# Changing a nanobody against a ShKT domain-containing protein

The target is a ShKT domain-containing protein from Anura: MRLYRSIGGRPVDIKQENIKKMKTVSFSALSTKNKKIQDIIVNTHNILRSSVDPPATNMLKMHWNKEAAKTAEKWAKLCLQNHSPKEIRVTSKFRCGENLYFSTFKTAWEDVINAFFSEREDFVYGKGGKRPGLEIGHYTQLMWYRTHQIGCYVHKCPQSLYRYSYVCHYCPAGNTGNLKVPYKAGLRCADCRGSCDKGLCSKYSAACESVDKHKCMCKANSCPYQDKFKNCEEFNVDGACAKDKALKYDCPATCLCTNKQIK

The starting nanobody, numbered sequentially along its chain, is: QVQLQESGGGLVQPGGSLRLSCTASESSYRILYWGWYRQISGKERELVARIRTIGDDTDYSDSVKGRFTITRDNTKNTVYLQMNSLKRGDTAVYYCNADLWRGSFVLDIWGQGTQVTVSS

Backbone model:
Amino acid sequence: MRLYRSIGGRPVDIKQENIKKMKTVSFSALSTKNKKIQDIIVNTHNILRSSVDPPATNMLKMHWNKEAAKTAEKWAKLCLQNHSPKEIRVTSKFRCGENLYFSTFKTAWEDVINAFFSEREDFVYGKGGKRPGLEIGHYTQLMWYRTHQIGCYVHKCPQSLYRYSYVCHYCPAGNTGNLKVPYKAGLRCADCRGSCDKGLCSKYSAACESVDKHKCMCKANSCPYQDKFKNCEEFNVDGACAKDKALKYDCPATCLCTNKQIK
Amino acid sequence: QVQLQESGGGLVQPGGSLRLSCTASESSYRILYWGWYRQISGKERELVARIRTIGDDTDYSDSVKGRFTITRDNTKNTVYLQMNSLKRGDTAVYYCNADLWRGSFVLDIWGQGTQVTVSS
Repeated sequence: MRLYRSIGGRPVDIKQENIKKMKTVSFSALSTKNKKIQDIIVNTHNILRSSVDPPATNMLKMHWNKEAAKTAEKWAKLCLQNHSPKEIRVTSKFRCGENLYFSTFKTAWEDVINAFFSEREDFVYGKGGKRPGLEIGHYTQLMWYRTHQIGCYVHKCPQSLYRYSYVCHYCPAGNTGNLKVPYKAGLRCADCRGSCDKGLCSKYSAACESVDKHKCMCKANSCPYQDKFKNCEEFNVDGACAKDKALKYDCPATCLCTNKQIK
Repeated sequence: QVQLQESGGGLVQPGGSLRLSCTASESSYRILYWGWYRQISGKERELVARIRTIGDDTDYSDSVKGRFTITRDNTKNTVYLQMNSLKRGDTAVYYCNADLWRGSFVLDIWGQGTQVTVSS
């Protein structure tokens, strides 16, 4: 049974604009300054993340992030229509990943996100792409377990044939390790006991998801740090994090986050 | 360069059936959507049916719902439109449409059209 809904129920009508007779959807209706649009982007991501096959033990729930939306806005407005440099998609806490969608016509955000998801048909969990050279990076970023913040922007680039530039920034960045396993397969939420929200690891435990979570003495399920190297966990043996300041500096998620946090 | 080739149009009596096919010439692109549109003489081109390839979600215009069925075959890069219980008002040029995905770019392409005529 499908549970998702397209924005406006008429995003298919956007394609009629390419025939020059359609005037039903304004560009401003796609603005991510609108909370309703932000919610659609977040909810569409979370629906897809919660329904992965095989199931995920450690898939974090995504939330809207204003800083990530701002970095996406800055990049989209340049109309360069390629990937941004990593150093410009940085928030106060994280380096961020990026998914891009460039089209000749206005597209509903649910359809943009489903385009990222469509690369699943070329993806085999544990193996990566079915064949060499297939693009799977939009899908693996979408399904990256530790990414828990998203911000997006759409800009009209009038000098391009692909005049609609959609940019999403994902924080912390995905695709920073083994793309063949964007999340850990197993029983849903096994890595976040007591903190499962419809198959996703919530930001805080169930005890701390009360009305006033500021009164809880609890740690977030997410790790506030990001490792510089994909092999950081190989070096954390025999108390190395306590003994080696360089390891702690280069591998802060490995060294400073608990085993109960999604790192 | 990707091209769409329609086939299966023709002359049919009211109440009859036709099956349209559309094949994409190249497999290097991922197709996000297939669509069938039609242009009735003197009118704007209108959506008839479309299918999203991920999940096979379909959408039909009210005028054809229950009579027309869109399907696809990924192994053949082909979309079909089964048209049953045809009416004189279904007479139109039918166009195949596809949204192609590659490298973060979406390209909207159209076939040349195939004539469907419903008359006694």

All structures and outcomes here are computed predictions, untested by experiment.

## L32V+V106T

Is binding predicted to survive L32V+V106T intact?

No, it weakens greatly. In CDR1, Leu32 rests on target Ala115, whereas the shorter valine only grazes target Ser118. In CDR3, Thr106 keeps valine's backbone hydrogen bond to target Phe102 and adds one to target Thr104, but loses contact with target Ser103. The binder shifts, and its Trp101 stops hydrogen bonding to target Glu119. A polar threonine may suit the surroundings of target Tyr101 and Phe105 poorly, though neither change is isolated.

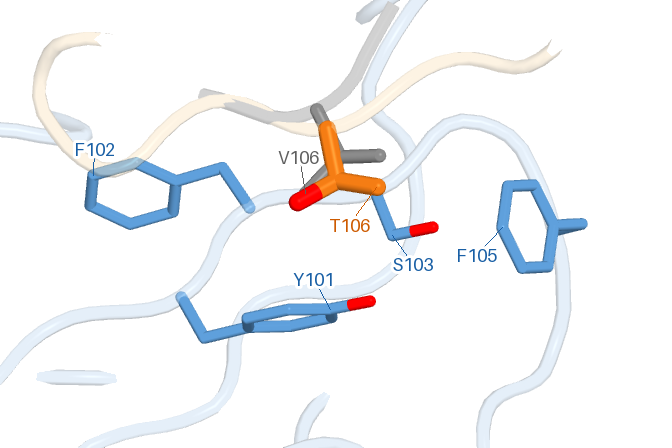
V106T beside target Tyr101, Phe102, Ser103 and Phe105, with the old side chain gray, the new one orange and target residues blue. Here and below, any dashes link polar atoms that lie close in one sampled model; the text follows the consensus of the predictions, so the two can differ.

## D57T+S104G

Is D57T+S104G a predicted gain or loss for binding?

Seemingly neither, so the starting design stays. Position 57 in CDR2 has no lasting hold on the target either way. In CDR3, glycine gives up serine's hydrogen bonds to target His138 and the Leu100 backbone, and the binder moves somewhat. The backbone bond to target Phe102 survives, suggesting that the main chain matters more here than the hydroxyl.

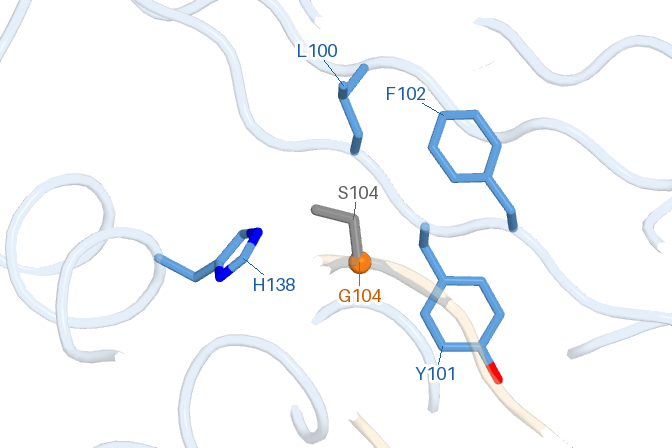
S104G with target Leu100, Tyr101, Phe102 and His138.

## Y29S+L32I+I54L

Is Y29S+L32I+I54L likely to strengthen binding?

Yes, it is predicted to, and all three changes carry forward. In CDR1, Ser29 meets target Glu121 where tyrosine had no stable partner, and Ile32 keeps the contact with target Ala115. In CDR2, residue 54 moves along a target helix, from Phe117 and Ser118 to Glu110 and Asn114.

As the binder resettles, its Arg30 gains a salt bridge to target Glu119 and a hydrogen bond to the target's Glu135 backbone. These may outweigh what binder Trp101, Ser104 and Asp108 lose, but no single change can take the credit.

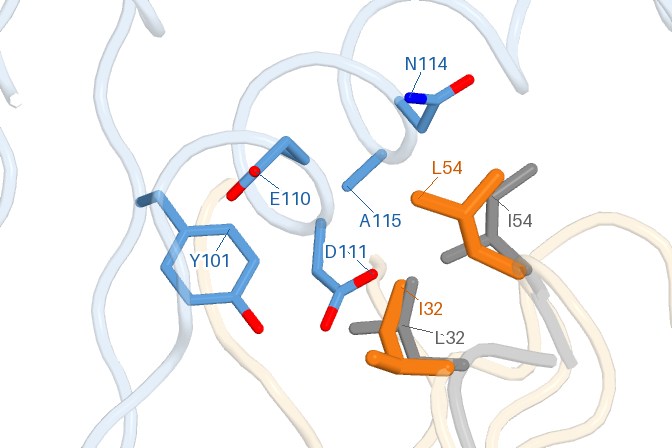
I54L and L32I with target Tyr101, Glu110, Asp111, Asn114 and Ala115, the old binder laid onto the new pose.

## N97Y+F105L

Which way does predicted affinity move with N97Y+F105L?

Sharply downward. At the base of CDR3, Tyr97 brushes target Lys20, where asparagine had no regular contact. Leu105 still lies against target Phe102 and Tyr162, but without phenylalanine's flat ring, which may fit these aromatic neighbors better. Binder Arg30 also loses its bonds to target Glu119 and Glu135, while binder Ser27 and Ser29 gain hydrogen bonds to target Glu121. Either change could be responsible.

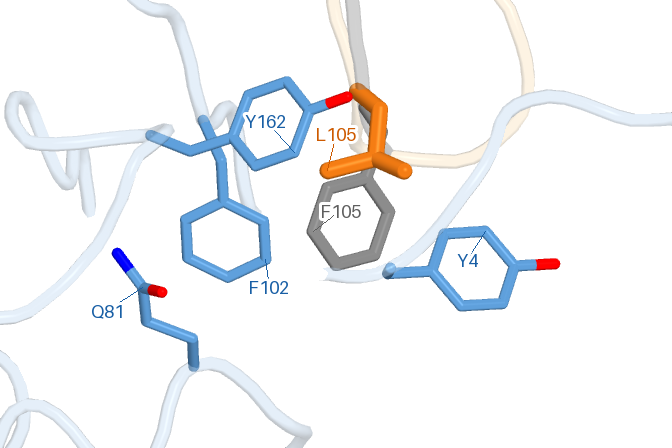
F105L with target Tyr4, Gln81, Phe102 and Tyr162.

## L54N+S104E+F105N

How does L54N+S104E+F105N fare in the predictions against the best design so far?

It fares far worse, and no reliable placement on the target emerges, so its contacts cannot be read. Polar asparagines replace Leu54 on the target helix and the binder's Phe105 against target Phe102 and Tyr162. A longer, charged glutamate replaces Ser104 beside target Leu100. Lost hydrophobic contact and crowding are both plausible causes.

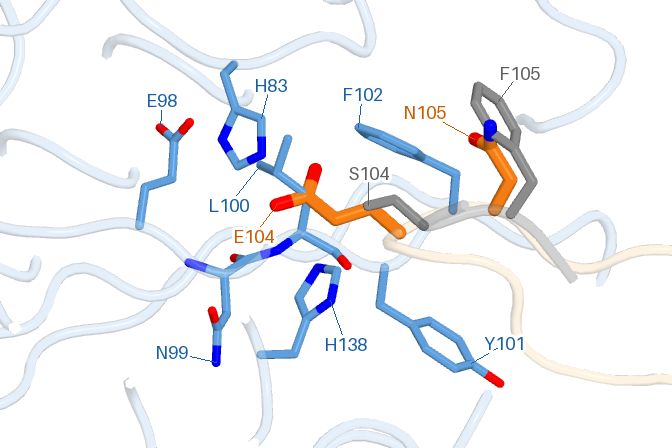
S104E and F105N near target Leu100, Tyr101, Phe102 and His138, the variant laid onto the earlier design's pose.

## W101F

Suppose W101F were present: would the nanobody be predicted to bind more poorly?

No, better, and the change is kept. This CDR3 residue sits among target Tyr101, Ala115, Phe116 and His138, where strand and helices meet. Phenylalanine keeps those contacts and drops only tryptophan's contact with target Glu119, while binder Arg50 newly reaches target Met22. The smaller ring probably fits this largely hydrophobic pocket more comfortably.

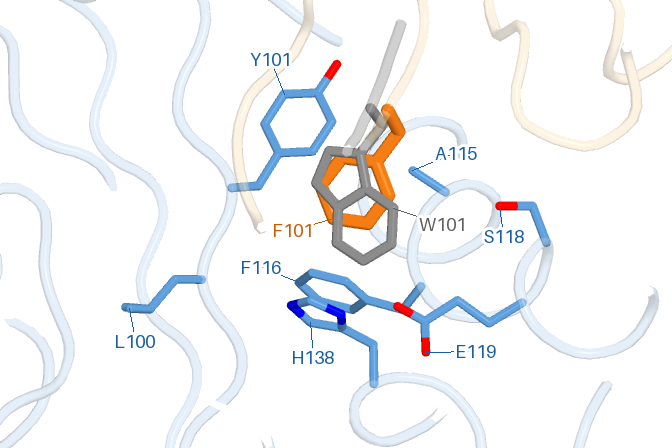
W101F among target Tyr101, Ala115, Phe116, Glu119 and His138.

## R30D+F101V

Does modelled binding come through R30D+F101V intact?

No, it weakens severely, leaving no trustworthy model of the complex. Binder Arg30 forms salt bridges with target Asp122 and Glu135, so aspartate would put a negative charge among acids. Valine also removes the ring from the pocket at target Tyr101 and Phe116. Both look costly, but this variant cannot separate them.

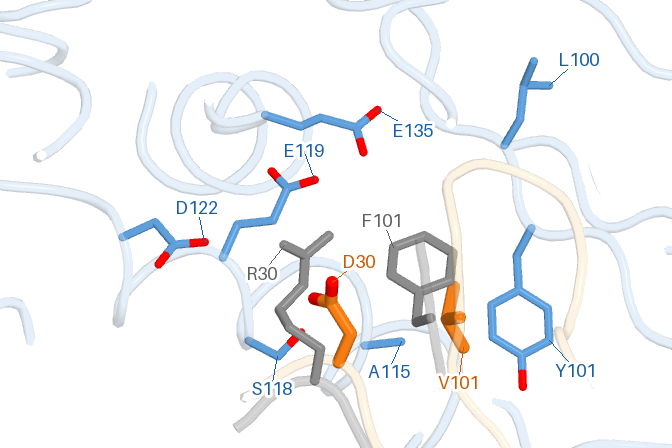
F101V and R30D near target Tyr101, Ala115, Glu119, Asp122 and Glu135, the variant laid onto the earlier design's pose.

## L54H+G103N

Would you count L54H+G103N as a predicted gain or a loss?

Seemingly a large loss, again without a dependable docked position. Leu54 lies against target Glu110, Asp111 and Asn114, where histidine's rigid, polar ring may fit less well. Gly103 in CDR3 hydrogen bonds through its backbone to target Glu135, and a side chain might crowd that approach or strain the loop. No new contacts are available to check either idea.

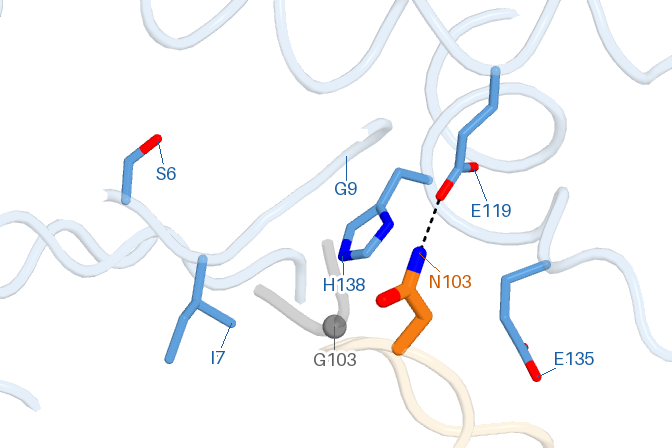
G103N near target Ile7, Glu119, Glu135 and His138.

## F101V

Is F101V alone likely to strengthen binding?

No, it is predicted to weaken it greatly. Valine still reaches target Ala115 but loses target Tyr101, Phe116 and His138, and binder Arg30 loses its salt bridge to target Asp122. Hydrophobicity alone is evidently not enough: the pocket seems to need a ring's reach and breadth. This change could account for the previous poor result with R30D+F101V by itself.

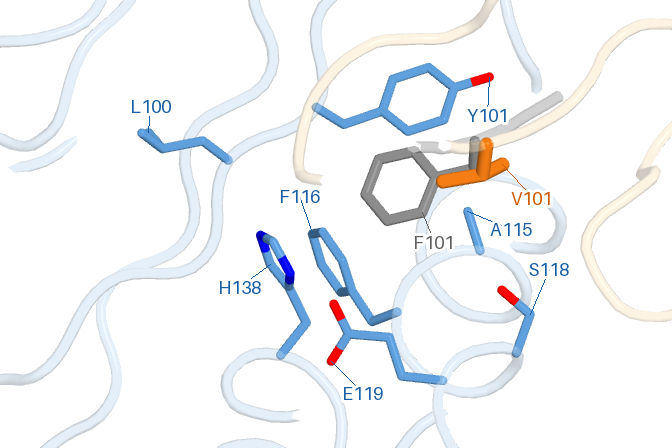
F101V among target Tyr101, Ala115, Phe116 and His138.

## R50K+V106T

In which direction does computed affinity move with R50K+V106T?

Downward. In CDR2, Arg50 leans on target Met22, while lysine only skims target Lys21. Thr106 keeps valine's contacts along the target strand and even adds a hydrogen bond to target Ser103. Both variants containing V106T lose ground, hinting that a nonpolar residue suits this spot, though each carries another change.

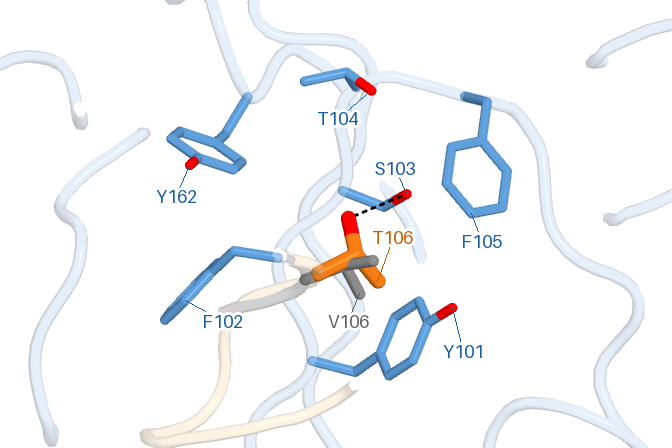
V106T with target Tyr101, Phe102, Ser103, Thr104 and Phe105.

## D56G+L100Y

How is D56G+L100Y predicted to fare against the best design so far?

It fares better, and both changes carry forward. Neither position 56 in CDR2 nor position 100 in CDR3 holds the target consistently, before or after. Binder Ile32 even loses contact with target Tyr101, as does binder Arg50 with target Met22. The contacts do not explain the gain; an effect on loop shape or charge is possible.

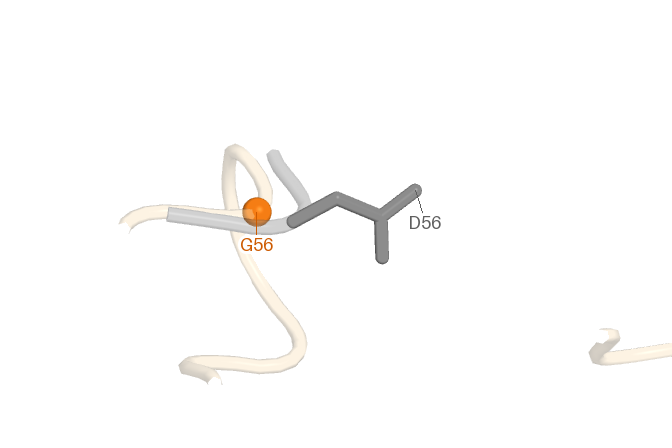
D56G, with no target residue close enough to be drawn.

## Y33V+L54N+R102N

With Y33V+L54N+R102N, would predicted binding become poorer?

Yes, much poorer. In CDR1, Tyr33 rests against target Phe105, whereas valine only grazes target Met22. Asn54 hydrogen bonds to target Asp111 but leaves target Glu110, and Asn102 in CDR3 loses arginine's faint contact with target Glu135. The binder shifts, separating its Phe101 from target His138 and its Gly103 from target Glu135. New contacts from binder Arg30, Arg50 and Arg52 apparently cannot offset the loosened CDR3.

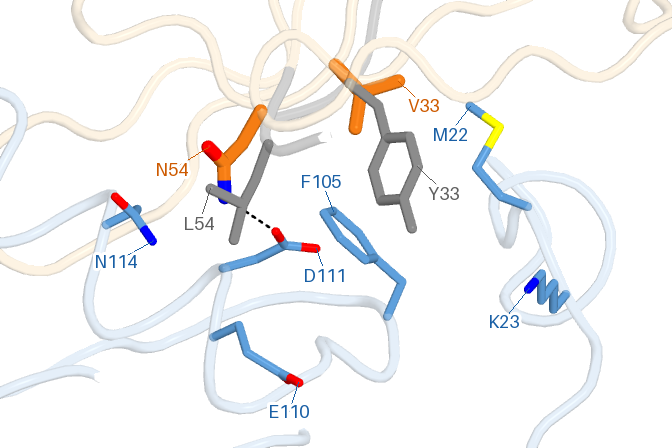
L54N and Y33V with target Met22, Phe105, Glu110, Asp111 and Asn114.

## I32Y+L54Y+D99E

Is binding expected to survive I32Y+L54Y+D99E intact?

No, it weakens substantially. Tyr32 keeps the contact with target Ala115 and adds a hydrogen bond to target Tyr101, and Glu99 in CDR3 meets target Phe105 as aspartate did. Tyr54, however, abandons leucine's site and only brushes target Ser118. The binder moves, its Tyr33 trading target Phe105 for target Asp111. The added rings may be too bulky to sit against the helix.

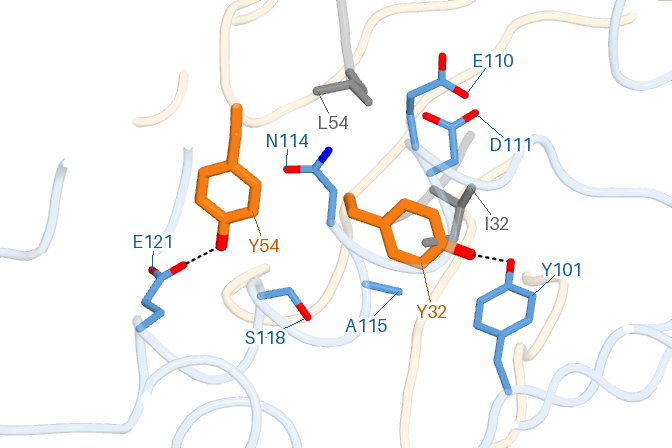
I32Y and L54Y with target Tyr101, Glu110, Asp111, Asn114, Ala115 and Ser118.

## I32R+R50K+G103E

Is I32R+R50K+G103E a gain or a loss for modelled binding?

Seemingly a heavy loss. Arg32 hydrogen bonds to target Ser118 instead of covering target Ala115. Lys50 loses arginine's light contact with target Lys20, Lys21 and Met22. Glu103 keeps the backbone bond to target Glu135 but brings two acids together. The binder adopts a different orientation, perhaps because the new charges fit the original one badly.

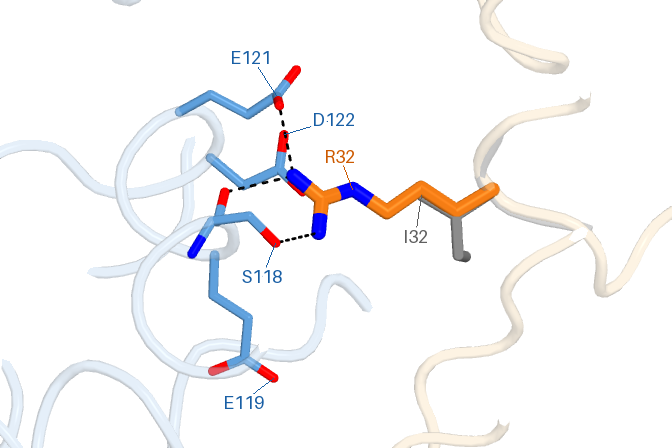
I32R with target Ser118, Glu119, Glu121 and Asp122, the old binder laid onto the new pose.

## R52S+F101R+F105W

Is R52S+F101R+F105W likely to tighten binding?

No, the prediction is far weaker binding. In CDR2, serine forfeits Arg52's salt bridge to target Asp111. Arg101 gains a salt bridge to target Glu119 and hydrogen bonds to target Ala115 and His138, but loses target Phe116. Trp105 keeps phenylalanine's partners and also reaches target Arg10 and Gln81. The binder shifts, drawing its Leu54 off target Glu110 and Asp111. The added contacts may not repay a broken salt bridge and a charge in the hydrophobic pocket.

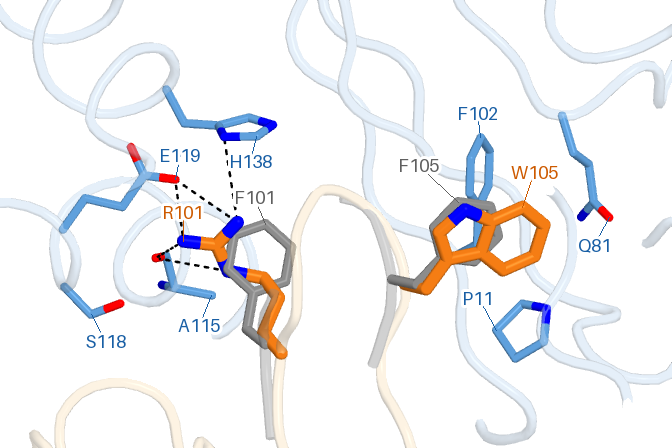
F101R and F105W with target Gln81, Phe102, Ala115, Glu119 and His138.

## I32V

Where does predicted affinity go with I32V?

It stays about level, and isoleucine is retained. Valine lets go of target Ala115 and only skims target Tyr101 and Asp111, while binder Arg30 gains contact with target Ser118, and binder Tyr33 and Arg50 with target Met22. Valine is therefore tolerated here. That casts suspicion on V106T in the first variant, although the surrounding design differed.

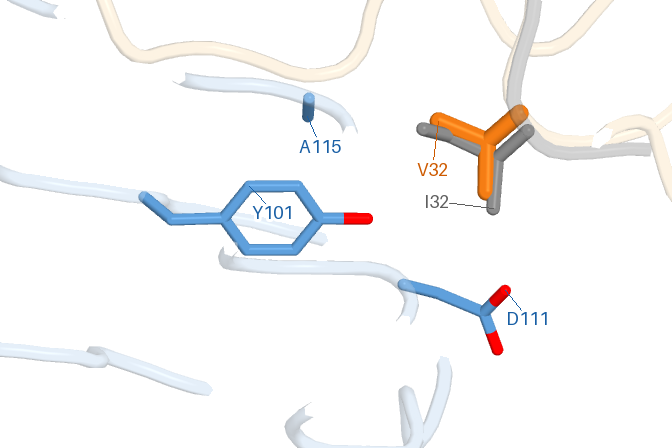
I32V with target Tyr101, Asp111 and Ala115.

## What does this target want from a binder?

The best design overall carries Y29S+L32I+I54L+D56G+L100Y+W101F. It is predicted to bind far better than the start, with a confidently modelled interface.

Its sequence is: QVQLQESGGGLVQPGGSLRLSCTASESSSRIIYWGWYRQISGKERELVARIRTLGGDTDYSDSVKGRFTITRDNTKNTVYLQMNSLKRGDTAVYYCNADYFRGSFVLDIWGQGTQVTVSS

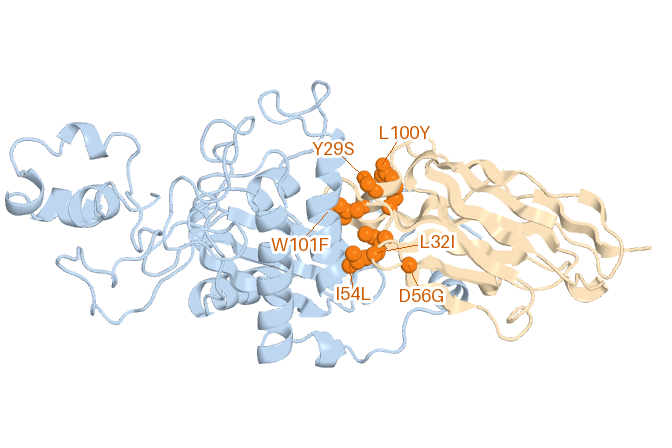
The whole final complex, with the target pale blue, the binder pale orange and side chains that differ from the start as orange spheres.

The predictions favor a CDR3 whose backbone pairs with target Phe102 through binder residues 104 and 106. The clearest side-chain preference is at binder position 101, in the pocket of target Tyr101, Ala115, Phe116 and His138: phenylalanine beats tryptophan and far outperforms valine. Evidence from combined changes also favors glycine at binder position 103, a small residue at 104, valine at 106, and phenylalanine at 105 against target Phe102 and Tyr162.

Along the target helix, the favored binder has compact aliphatic residues at 32 and 54. Its Arg30 and Arg52 pair with target Asp122 and Asp111, and its Tyr33 meets target Phe105.

The predictions chiefly warn against losing the ring at binder position 101. More tentatively, they disfavor removing those arginines, or putting polar or bulky residues at binder positions 32 and 54. Extra hydrogen bonds repeatedly appear in variants predicted to bind worse, so a good fit seems to count for more.